# Substitutions in a nanobody directed at ribosomal protein L17

The target was 50S ribosomal protein L17 from the Microgenomates group, possibly a single domain of it.

Target sequence: MRHNIYGKHLGRTKNERTSLFKSLIGSLILHGSITTTQTKAKAIKGLTDKIITQAKNKQSFSSSFLTQKKVTDKLFNEVVPSLEKRKSGFTSIVKMGPRKGDNSMMVKMKLLMEEKKAKSKKKI

Starting nanobody, numbered sequentially along the chain: DVQLQASGGGSVQAGGSLRLSCVASQNISSKYNMGWYRQVPGSQRERVALIGRKGISYAGSVEGRFTISRDNAKNSIYLQMNNLKPEDSAVYYCRARSYNMYWGQGTQVTVSS

A model of the two together, with the target as the first chain:
């Protein structure tokens, strides 16, 4: 019910865009993956890379998109260590197909964290 | 600002143990992701162990041999290092990370063959 045919354009203001990006980036960091539109995933990809690069390398960390302690704690304690070998390209985006309604291309965006392999069978 | 004082380094034979301590100037348990890093001359500092609000992580090279712990009453973290190898020889640094990153002075660990 967000669209209104007689109303004003539902374009995003700067504050609305910042709030959207905080939510998307926060969810990506907290959960390791998000499902969203291709347009939104592309919009946050560079921002996410910059945030992770700062967290890995800079003595002072600052981001307008990460204000919650739980997100920052996840970033420094789990995400950065899992990405320690990578210098760039910390995410992948995989198309999932258009969604019903507006046919927006949906994607799954993942942090390329080093995952433990499925345990190989132990020799005995 | 957080001030960090690391201690407990020394010389030990391979297979031996050492326990590092890091004392902070203020309560660290709820605000900072704490950890140990190490550095060999000519190389970058590398992560050894991290302890945060929700978890602990180790570098793969030390997992199973090193144990990080925290004593909130003493504003301290520790690194128990068992089964030490010559490759573990380095200067060990304590770190507190939030939006700012604070380092302690290093403590030397030397493991002889």
């Amino acid at each position: 019910m967000r669209h209104n045919i007689y109303g004003k354009h539902l374009g995003r203001t700067k504050n609305e865009r910042t709030s959207l990006f905080k939510s998307l980036i926060g969810s990506l960091i907290l959960h390791g993956s998000i499902t969203t539109t291709q347009t939104k995933a592309k919009a946050i990809k560079g921002l996410t890379d910059k945030i992770i690069t700062q967290a890995k390398n800079k003595q002072s960390f600052s981001s307008s998109f990460l204000t919650q302690k739980k997100v920052t704690d996840k970033l420094f304690n789990e995400v950065v260590p899992s990405l320690e070998k990578r210098k760039s390209g910390f995410t992948s985006i995989v198309k999932m197909g258009p969604r019903k309604g507006d046919n927006s291309m949906m994607v799954k965006m993942k942090l390329l964290m080093e995952e433990k392999k499925a345990k190989s069978k132990k020799k005995i | 600002d957080v001030q960090l004082q690391a201690s407990g380094g020394g010389s030990v034979q391979a297979g031996g143990s050492l326990r590092l301590s890091c004392v902070a100037s203020q309560n660290i348990s709820s605000k900072y992701n704490m950890g140990w890093y190490r550095q060999v001359p000519g190389s970058q500092r590398e992560r050894v162990a991290l302890i945060g609000r929700k978890g602990i992580s180790y570098a793969g090279s030390v997992e199973g041999r090193f144990t990080i712990s925290r004593d909130n009453a003493k504003n301290s973290i520790y690194l128990q290092m068992n089964n030490l190898k010559p490759e573990d020889s380095a200067v060990y640094y304590c770190r507190a990370r939030s939006y700012n990153m604070y380092w302690g002075q290093g403590t030397q660990v030397t493991v002889s063959s």

All structures and effects described here came from a prediction model and its scoring of the interface, and none was confirmed by experiment.

## Trial 1: R97L

R97L, in the nanobody's CDR3, was inferior by the score to the starting design. It exchanged a long, charged hydrogen-bond donor for a shorter hydrocarbon side chain. Neither version could be placed reliably on the target, so no particular contact explained the difference. The starting design remained the baseline.

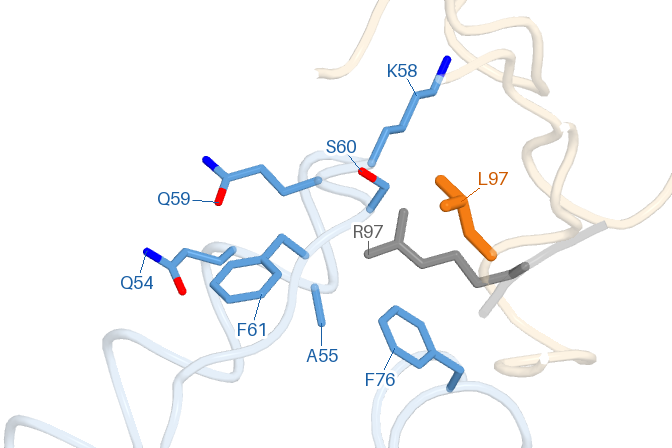
R97L near target Q54, A55, K58 and F76, with the old side chain in gray, the new one in orange and target residues in blue. Throughout, dashed lines are the polar contacts of just the one model drawn; only those that persist from model to model count as bonds in the text.

## Trial 2: G55A

The CDR2 substitution G55A was predicted to stabilize the complex and became the baseline. With glycine the binding position had been uncertain. With alanine a defined complex emerged, in which the new methyl group grazed the helical target residues E78, P81 and S82. Such light contact seemed a modest basis for the change, and alanine may also have helped by restricting the loop's flexibility.

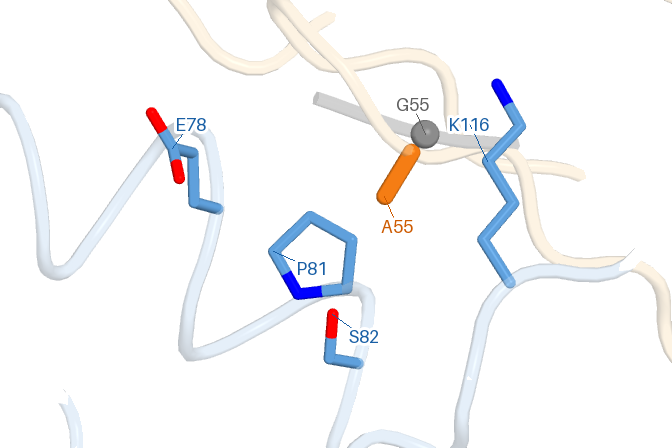
G55A beside target E78, P81 and S82, with the old binder overlaid on the new pose.

## Trial 3: S30E

In CDR1, S30E left predicted binding essentially unchanged. Serine and glutamate each made only glancing contact with target N77. The position apparently lay at the rim of the interface, where an added charge could stay in water at little cost or benefit. The baseline kept serine.

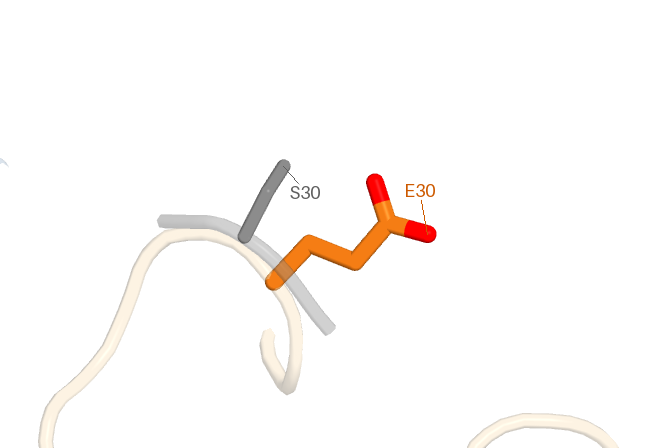
S30E, with no target residue close enough to be drawn.

## Trial 4: G52D

G52D was predicted to destabilize the complex severely and was discarded. In the baseline, this CDR2 glycine lay just within reach of target N77, whereas the aspartate variant had no dependable binding position. A carboxylate here may have crowded the helix or been repelled by nearby target E78. The loop may also have needed a backbone shape that glycine adopts most easily.

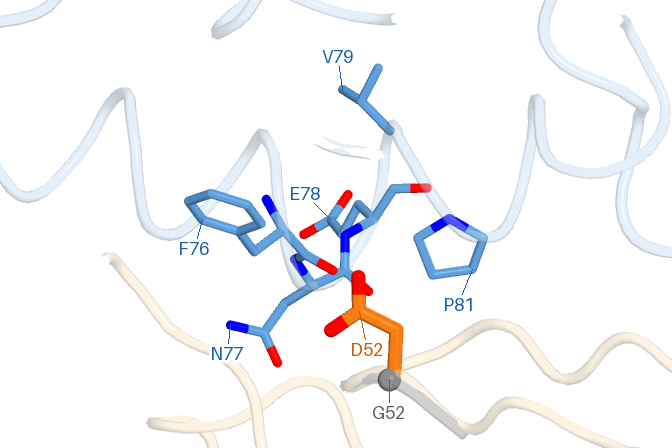
G52D overlaid on the baseline pose, near target F76, N77, E78 and P81.

## Trial 5: M101D

Predicted binding was greatly diminished by M101D, in CDR3. The methionine had rested against target N57, K58 and Q59, and its backbone had formed hydrogen bonds with Q59, including one to the target's main chain. With aspartate, the model no longer settled on a complex. Although a lysine was close by, a short, charged side chain was probably a poor replacement for the flexible nonpolar surface that supported this backbone pairing. Methionine was retained.

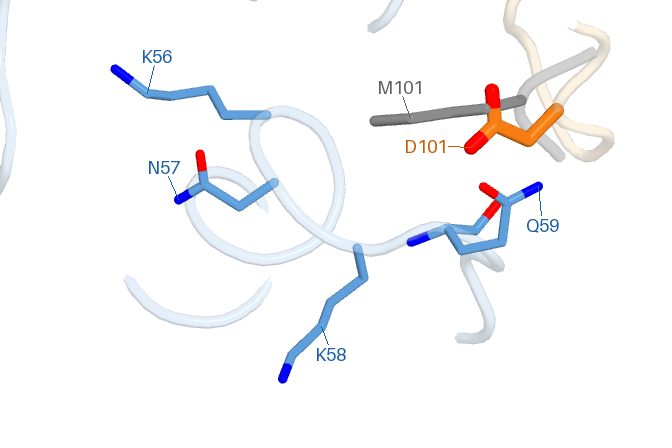
M101D overlaid on the baseline pose, beside target N57, K58 and Q59.

## Trial 6: R97Y

R97Y proved far inferior by the score and was not adopted. The baseline's arginine donated hydrogen bonds to the backbone of target Q54, A55 and K58, where a helix gives way to a loop, and also lay against target F76. Carbonyl oxygens exposed at the end of a helix are good partners for a guanidinium group. Tyrosine, with a rigid ring and a single hydroxyl, presumably could not satisfy them together, and the variant's placement was uncertain.

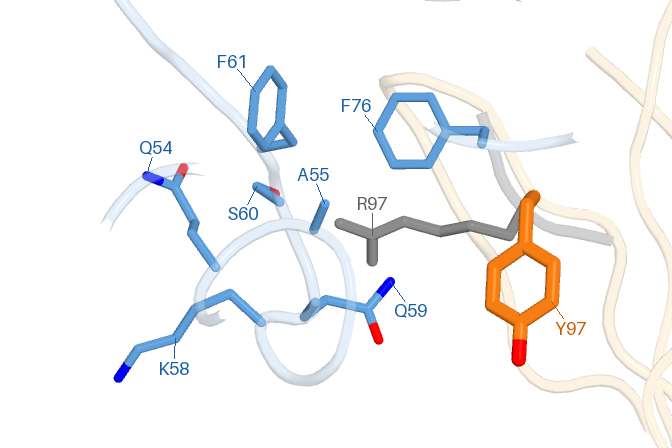
R97Y overlaid on the baseline pose, near target Q54, A55, K58 and F76.

## Trial 7: L50I

L50I, in CDR2, was predicted to boost binding and joined G55A in the baseline. Leucine had made contact with target E84, and isoleucine reached both E84 and P81. The two side chains have the same volume, but isoleucine branches closer to the backbone, which may have given a better fit to the nonpolar proline ring. The gain came despite the loss of a contact between nanobody K54 and target E78.

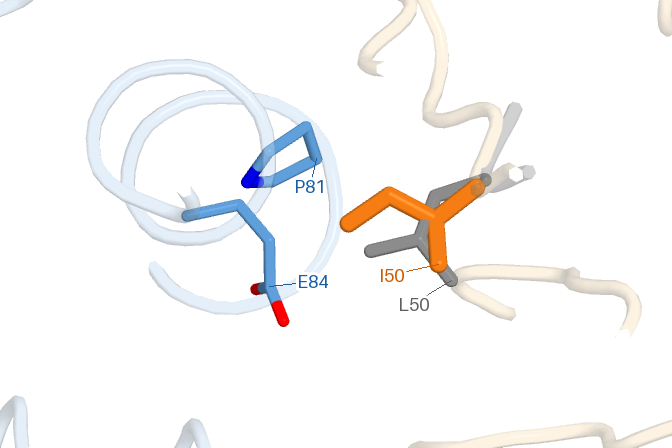
L50I beside target P81 and E84.

## Trial 8: A55F

A55F was predicted to destabilize the complex, so alanine stayed in this CDR2 position. In the baseline, the nanobody's A55 sat against target P81. Phenylalanine kept that contact and extended to target S82 and K117, but the hydrogen bond from framework W103 to target Q59 disappeared. The large ring may have shifted the nanobody's seating, although the contacts did not establish a cause. Touching more of the target did not in itself improve the prediction.

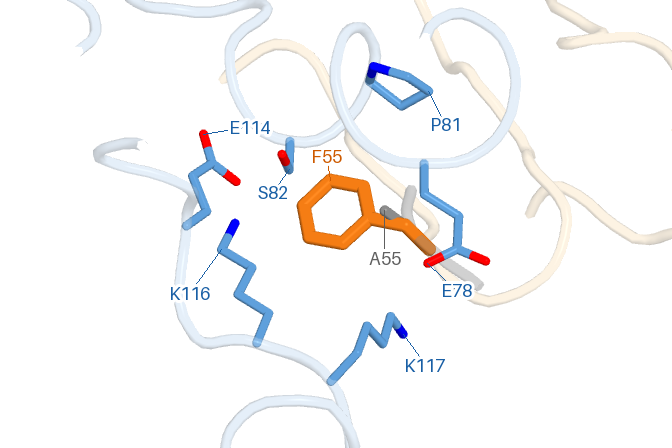
A55F among target E78, P81, S82 and K117.

## Trial 9: G52V

By the score, G52V was markedly inferior to the baseline. The glycine had lightly brushed target N77 and P81, and the valine variant could not be positioned with confidence. Valine is uncharged, so charge repulsion could not account for both this result and that of G52D. Lack of room, or a need for glycine's backbone freedom, fitted both. Glycine was kept.

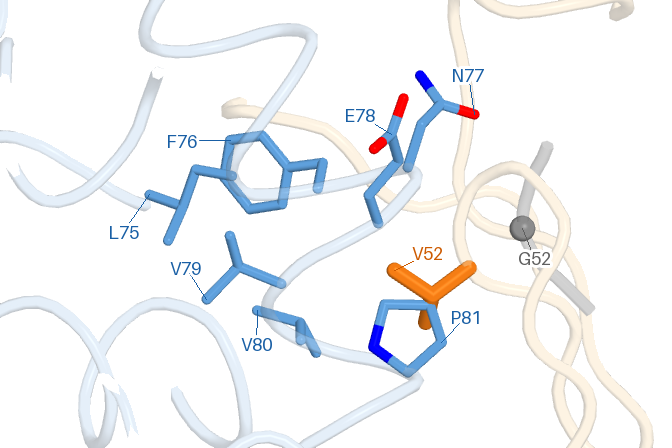
G52V overlaid on the baseline pose, near target F76, N77, E78 and P81.

## Trial 10: I50V

I50V made no appreciable difference to the predicted stability of the complex, and the baseline kept isoleucine. Valine preserved the contacts with target P81 and E84, suggesting that branching near the backbone mattered more than the extra carbon. The bond from nanobody W103 to target Q59 was again lost, this time without evident penalty, which made it a doubtful explanation for the A55F result.

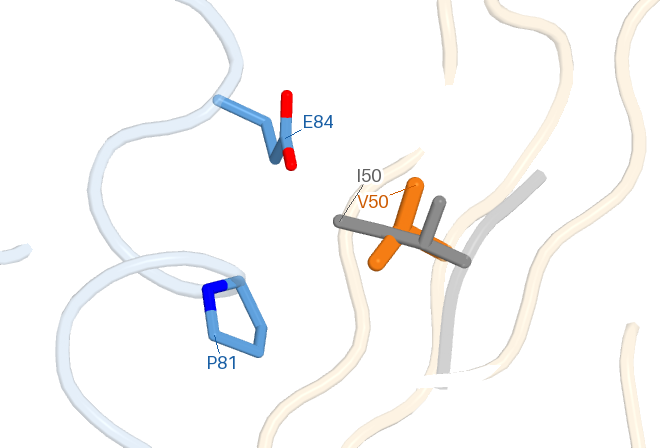
I50V beside target P81 and E84.

## Trial 11: S98V

In CDR3, S98V was predicted to diminish binding sharply and was rejected. Serine had made only marginal contact with target F76, yet with valine no reliable complex was modelled. That small contact did not explain so large an effect. One possibility was that a branched, nonpolar residue disturbed the loop between nanobody R97 and Y99.

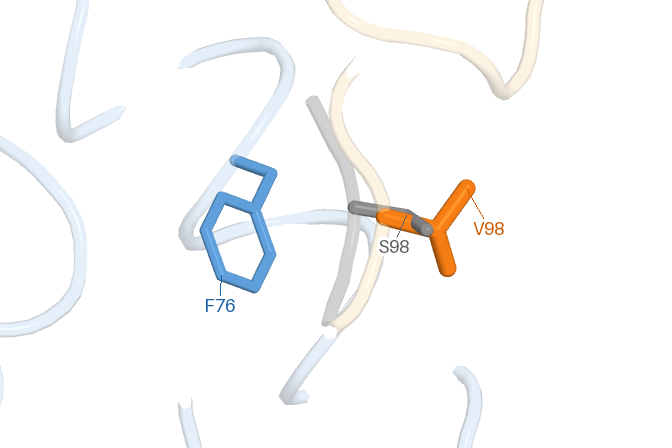
S98V near target F76.

## Trial 12: R97Y

Tested on the baseline that now included L50I, R97Y was again far inferior by the score. Here the arginine formed a hydrogen bond to the backbone of target K58 and lay against F76, while the tyrosine variant once more lacked a settled position. The prospect of aromatic contact with F76 apparently did not compensate for the loss of arginine, which was retained.

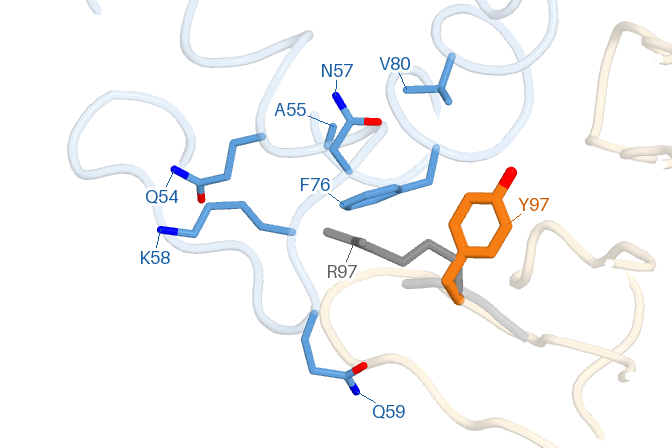
R97Y overlaid on the baseline pose, near target Q54, A55, K58 and F76.

## Trial 13: R97E

Reversing the charge with R97E was predicted to destabilize the complex greatly. Arginine's bond to the backbone of target K58 and its contact with F76 gave way to an unresolved binding position. A carboxylate cannot donate hydrogen bonds to carbonyl oxygens and would tend to repel them, a likely reason for the decline. The baseline was unchanged.

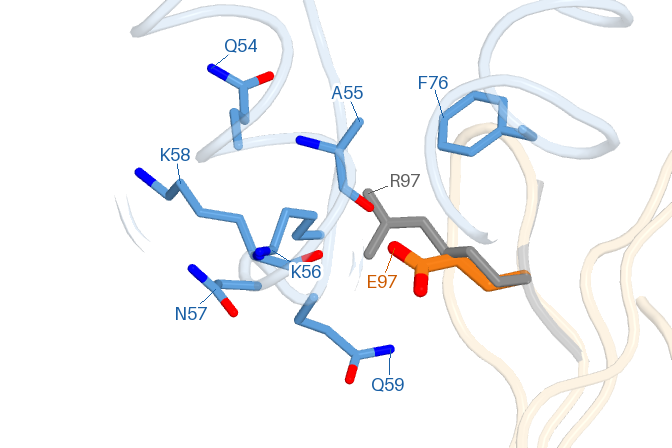
R97E overlaid on the baseline pose, near target Q54, A55, K58 and F76.

## Trial 14: Y32T

Y32T, in CDR1, was predicted to boost binding substantially and entered the baseline alongside G55A and L50I. Tyrosine and threonine both merely skimmed target N77, and the new contacts arose elsewhere. Nanobody N33 gained a backbone hydrogen bond to N77 and a contact with target P81, while nanobody R53 came to rest against target E78. Removing the bulky ring may have allowed CDR1 and CDR2 to settle more closely on the helix.

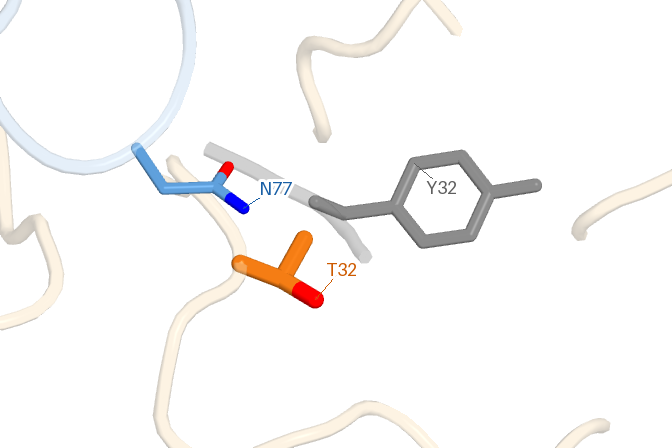
Y32T beside target N77.

## Trial 15: R97K

R97K was far inferior by the score, although it preserved the positive charge. In this baseline, arginine bonded to the backbone of target A55 and K58. The lysine variant had no convincing placement and was set aside. Taken with the leucine, tyrosine and glutamate results, this suggested that the site needed arginine's reach and its flat array of donors, which can bridge separate carbonyls.

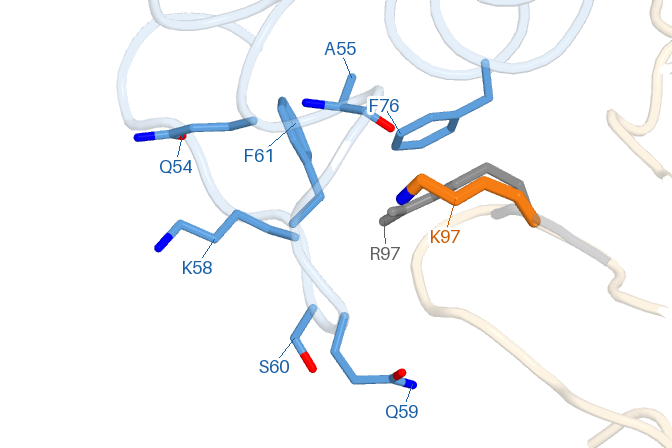
R97K overlaid on the baseline pose, near target Q54, A55, K58 and F76.

## Trial 16: Y99W

The CDR3 substitution Y99W was predicted to destabilize the complex strongly. Tyrosine had paired its backbone with that of target F61, formed a hydrogen bond to T72, and laid its ring against T72 and F76. With tryptophan, the arrangement of the two proteins became uncertain. The indole is broader and carries its donor in a different place, so it may have suited neither the space nor the bond to T72. Tyrosine remained.

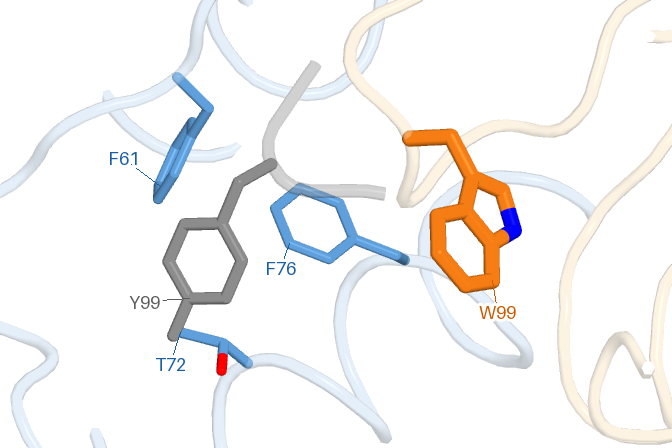
Y99W overlaid on the baseline pose, near target F61, T72 and F76.

## Trial 17: Y99F

Y99F also greatly diminished predicted binding and was not carried forward. Phenylalanine could in principle have kept the backbone pairing with target F61 and the ring contacts with T72 and F76, yet no reliable complex emerged. Because only the hydroxyl was removed, the result pointed to the hydrogen bond with T72 as important. It also suggested that tryptophan's size was not its only drawback.

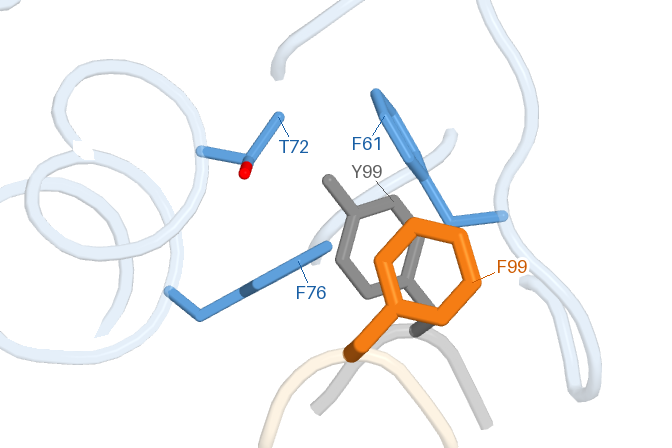
Y99F overlaid on the baseline pose, near target F61, T72 and F76.

## Trial 18: T32D

T32D, in CDR1, was predicted to destabilize the complex severely, and threonine was kept. Threonine had only fleeting contact with target N77, while the aspartate variant could not be placed reliably. Being smaller than tyrosine was therefore not enough. The direct contacts offered no explanation, but a negative charge may have disturbed the loop or been costly to shield from water.

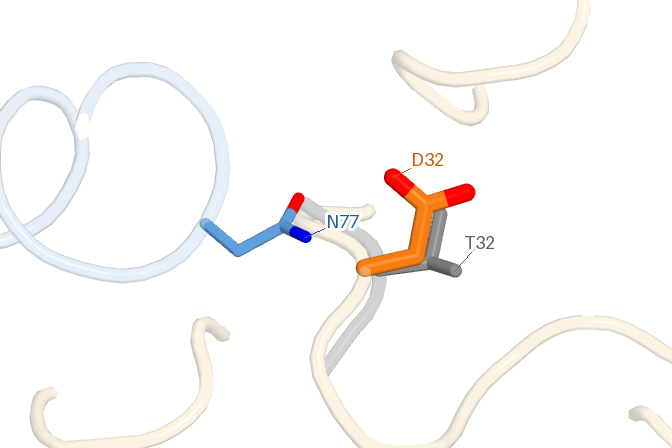
T32D overlaid on the baseline pose, near target N77.

## The resulting design

The best design carried Y32T+L50I+G55A. It was far superior to the starting nanobody by the score, and its interface was modelled with confidence.

Final sequence: DVQLQASGGGSVQAGGSLRLSCVASQNISSKTNMGWYRQVPGSQRERVAIIGRKAISYAGSVEGRFTISRDNAKNSIYLQMNNLKPEDSAVYYCRARSYNMYWGQGTQVTVSS

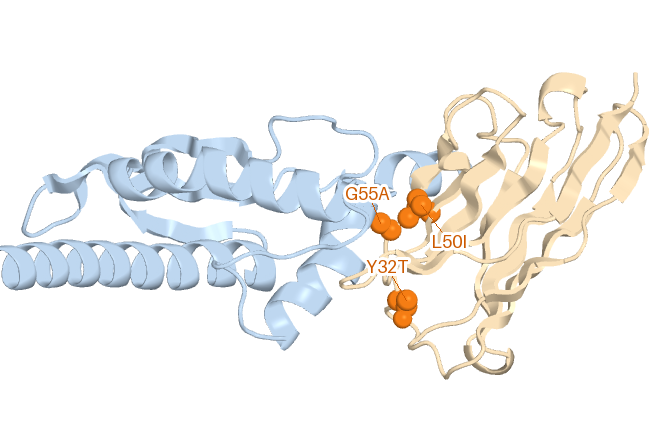
The whole final complex, with the target in pale blue, the nanobody in pale orange and the side chains that differ from the start as orange spheres.

## What the predictions favored

On the target's 54–61 stretch and the nearby T72 and F76, the predictions favored precise hydrogen bonding from CDR3. This meant arginine at nanobody position 97 for the backbone carbonyls, and tyrosine at 99 for both ring contact and a bond to T72. Methionine at 101 supplied a flexible nonpolar side chain beside the backbone pairing with Q59. Nanobody N100 and W103 added bonds to target S60 and Q59, and framework E63 formed salt bridges with target K85 and K119, though these positions were never varied.

Along target N77 to E84, the predictions favored compact, uncharged side chains: threonine at nanobody position 32, isoleucine or valine at 50, glycine at 52 and alanine at 55. These appeared to let nanobody N33 and R53 engage the helix closely, while position 30 accepted either serine or glutamate.

The predictions disfavored aspartate at 32, 52 and 101, valine at 52 and 98, and large rings at 32 and 55. They also disfavored every replacement tried for R97 and Y99, even ones as conservative as lysine and phenylalanine.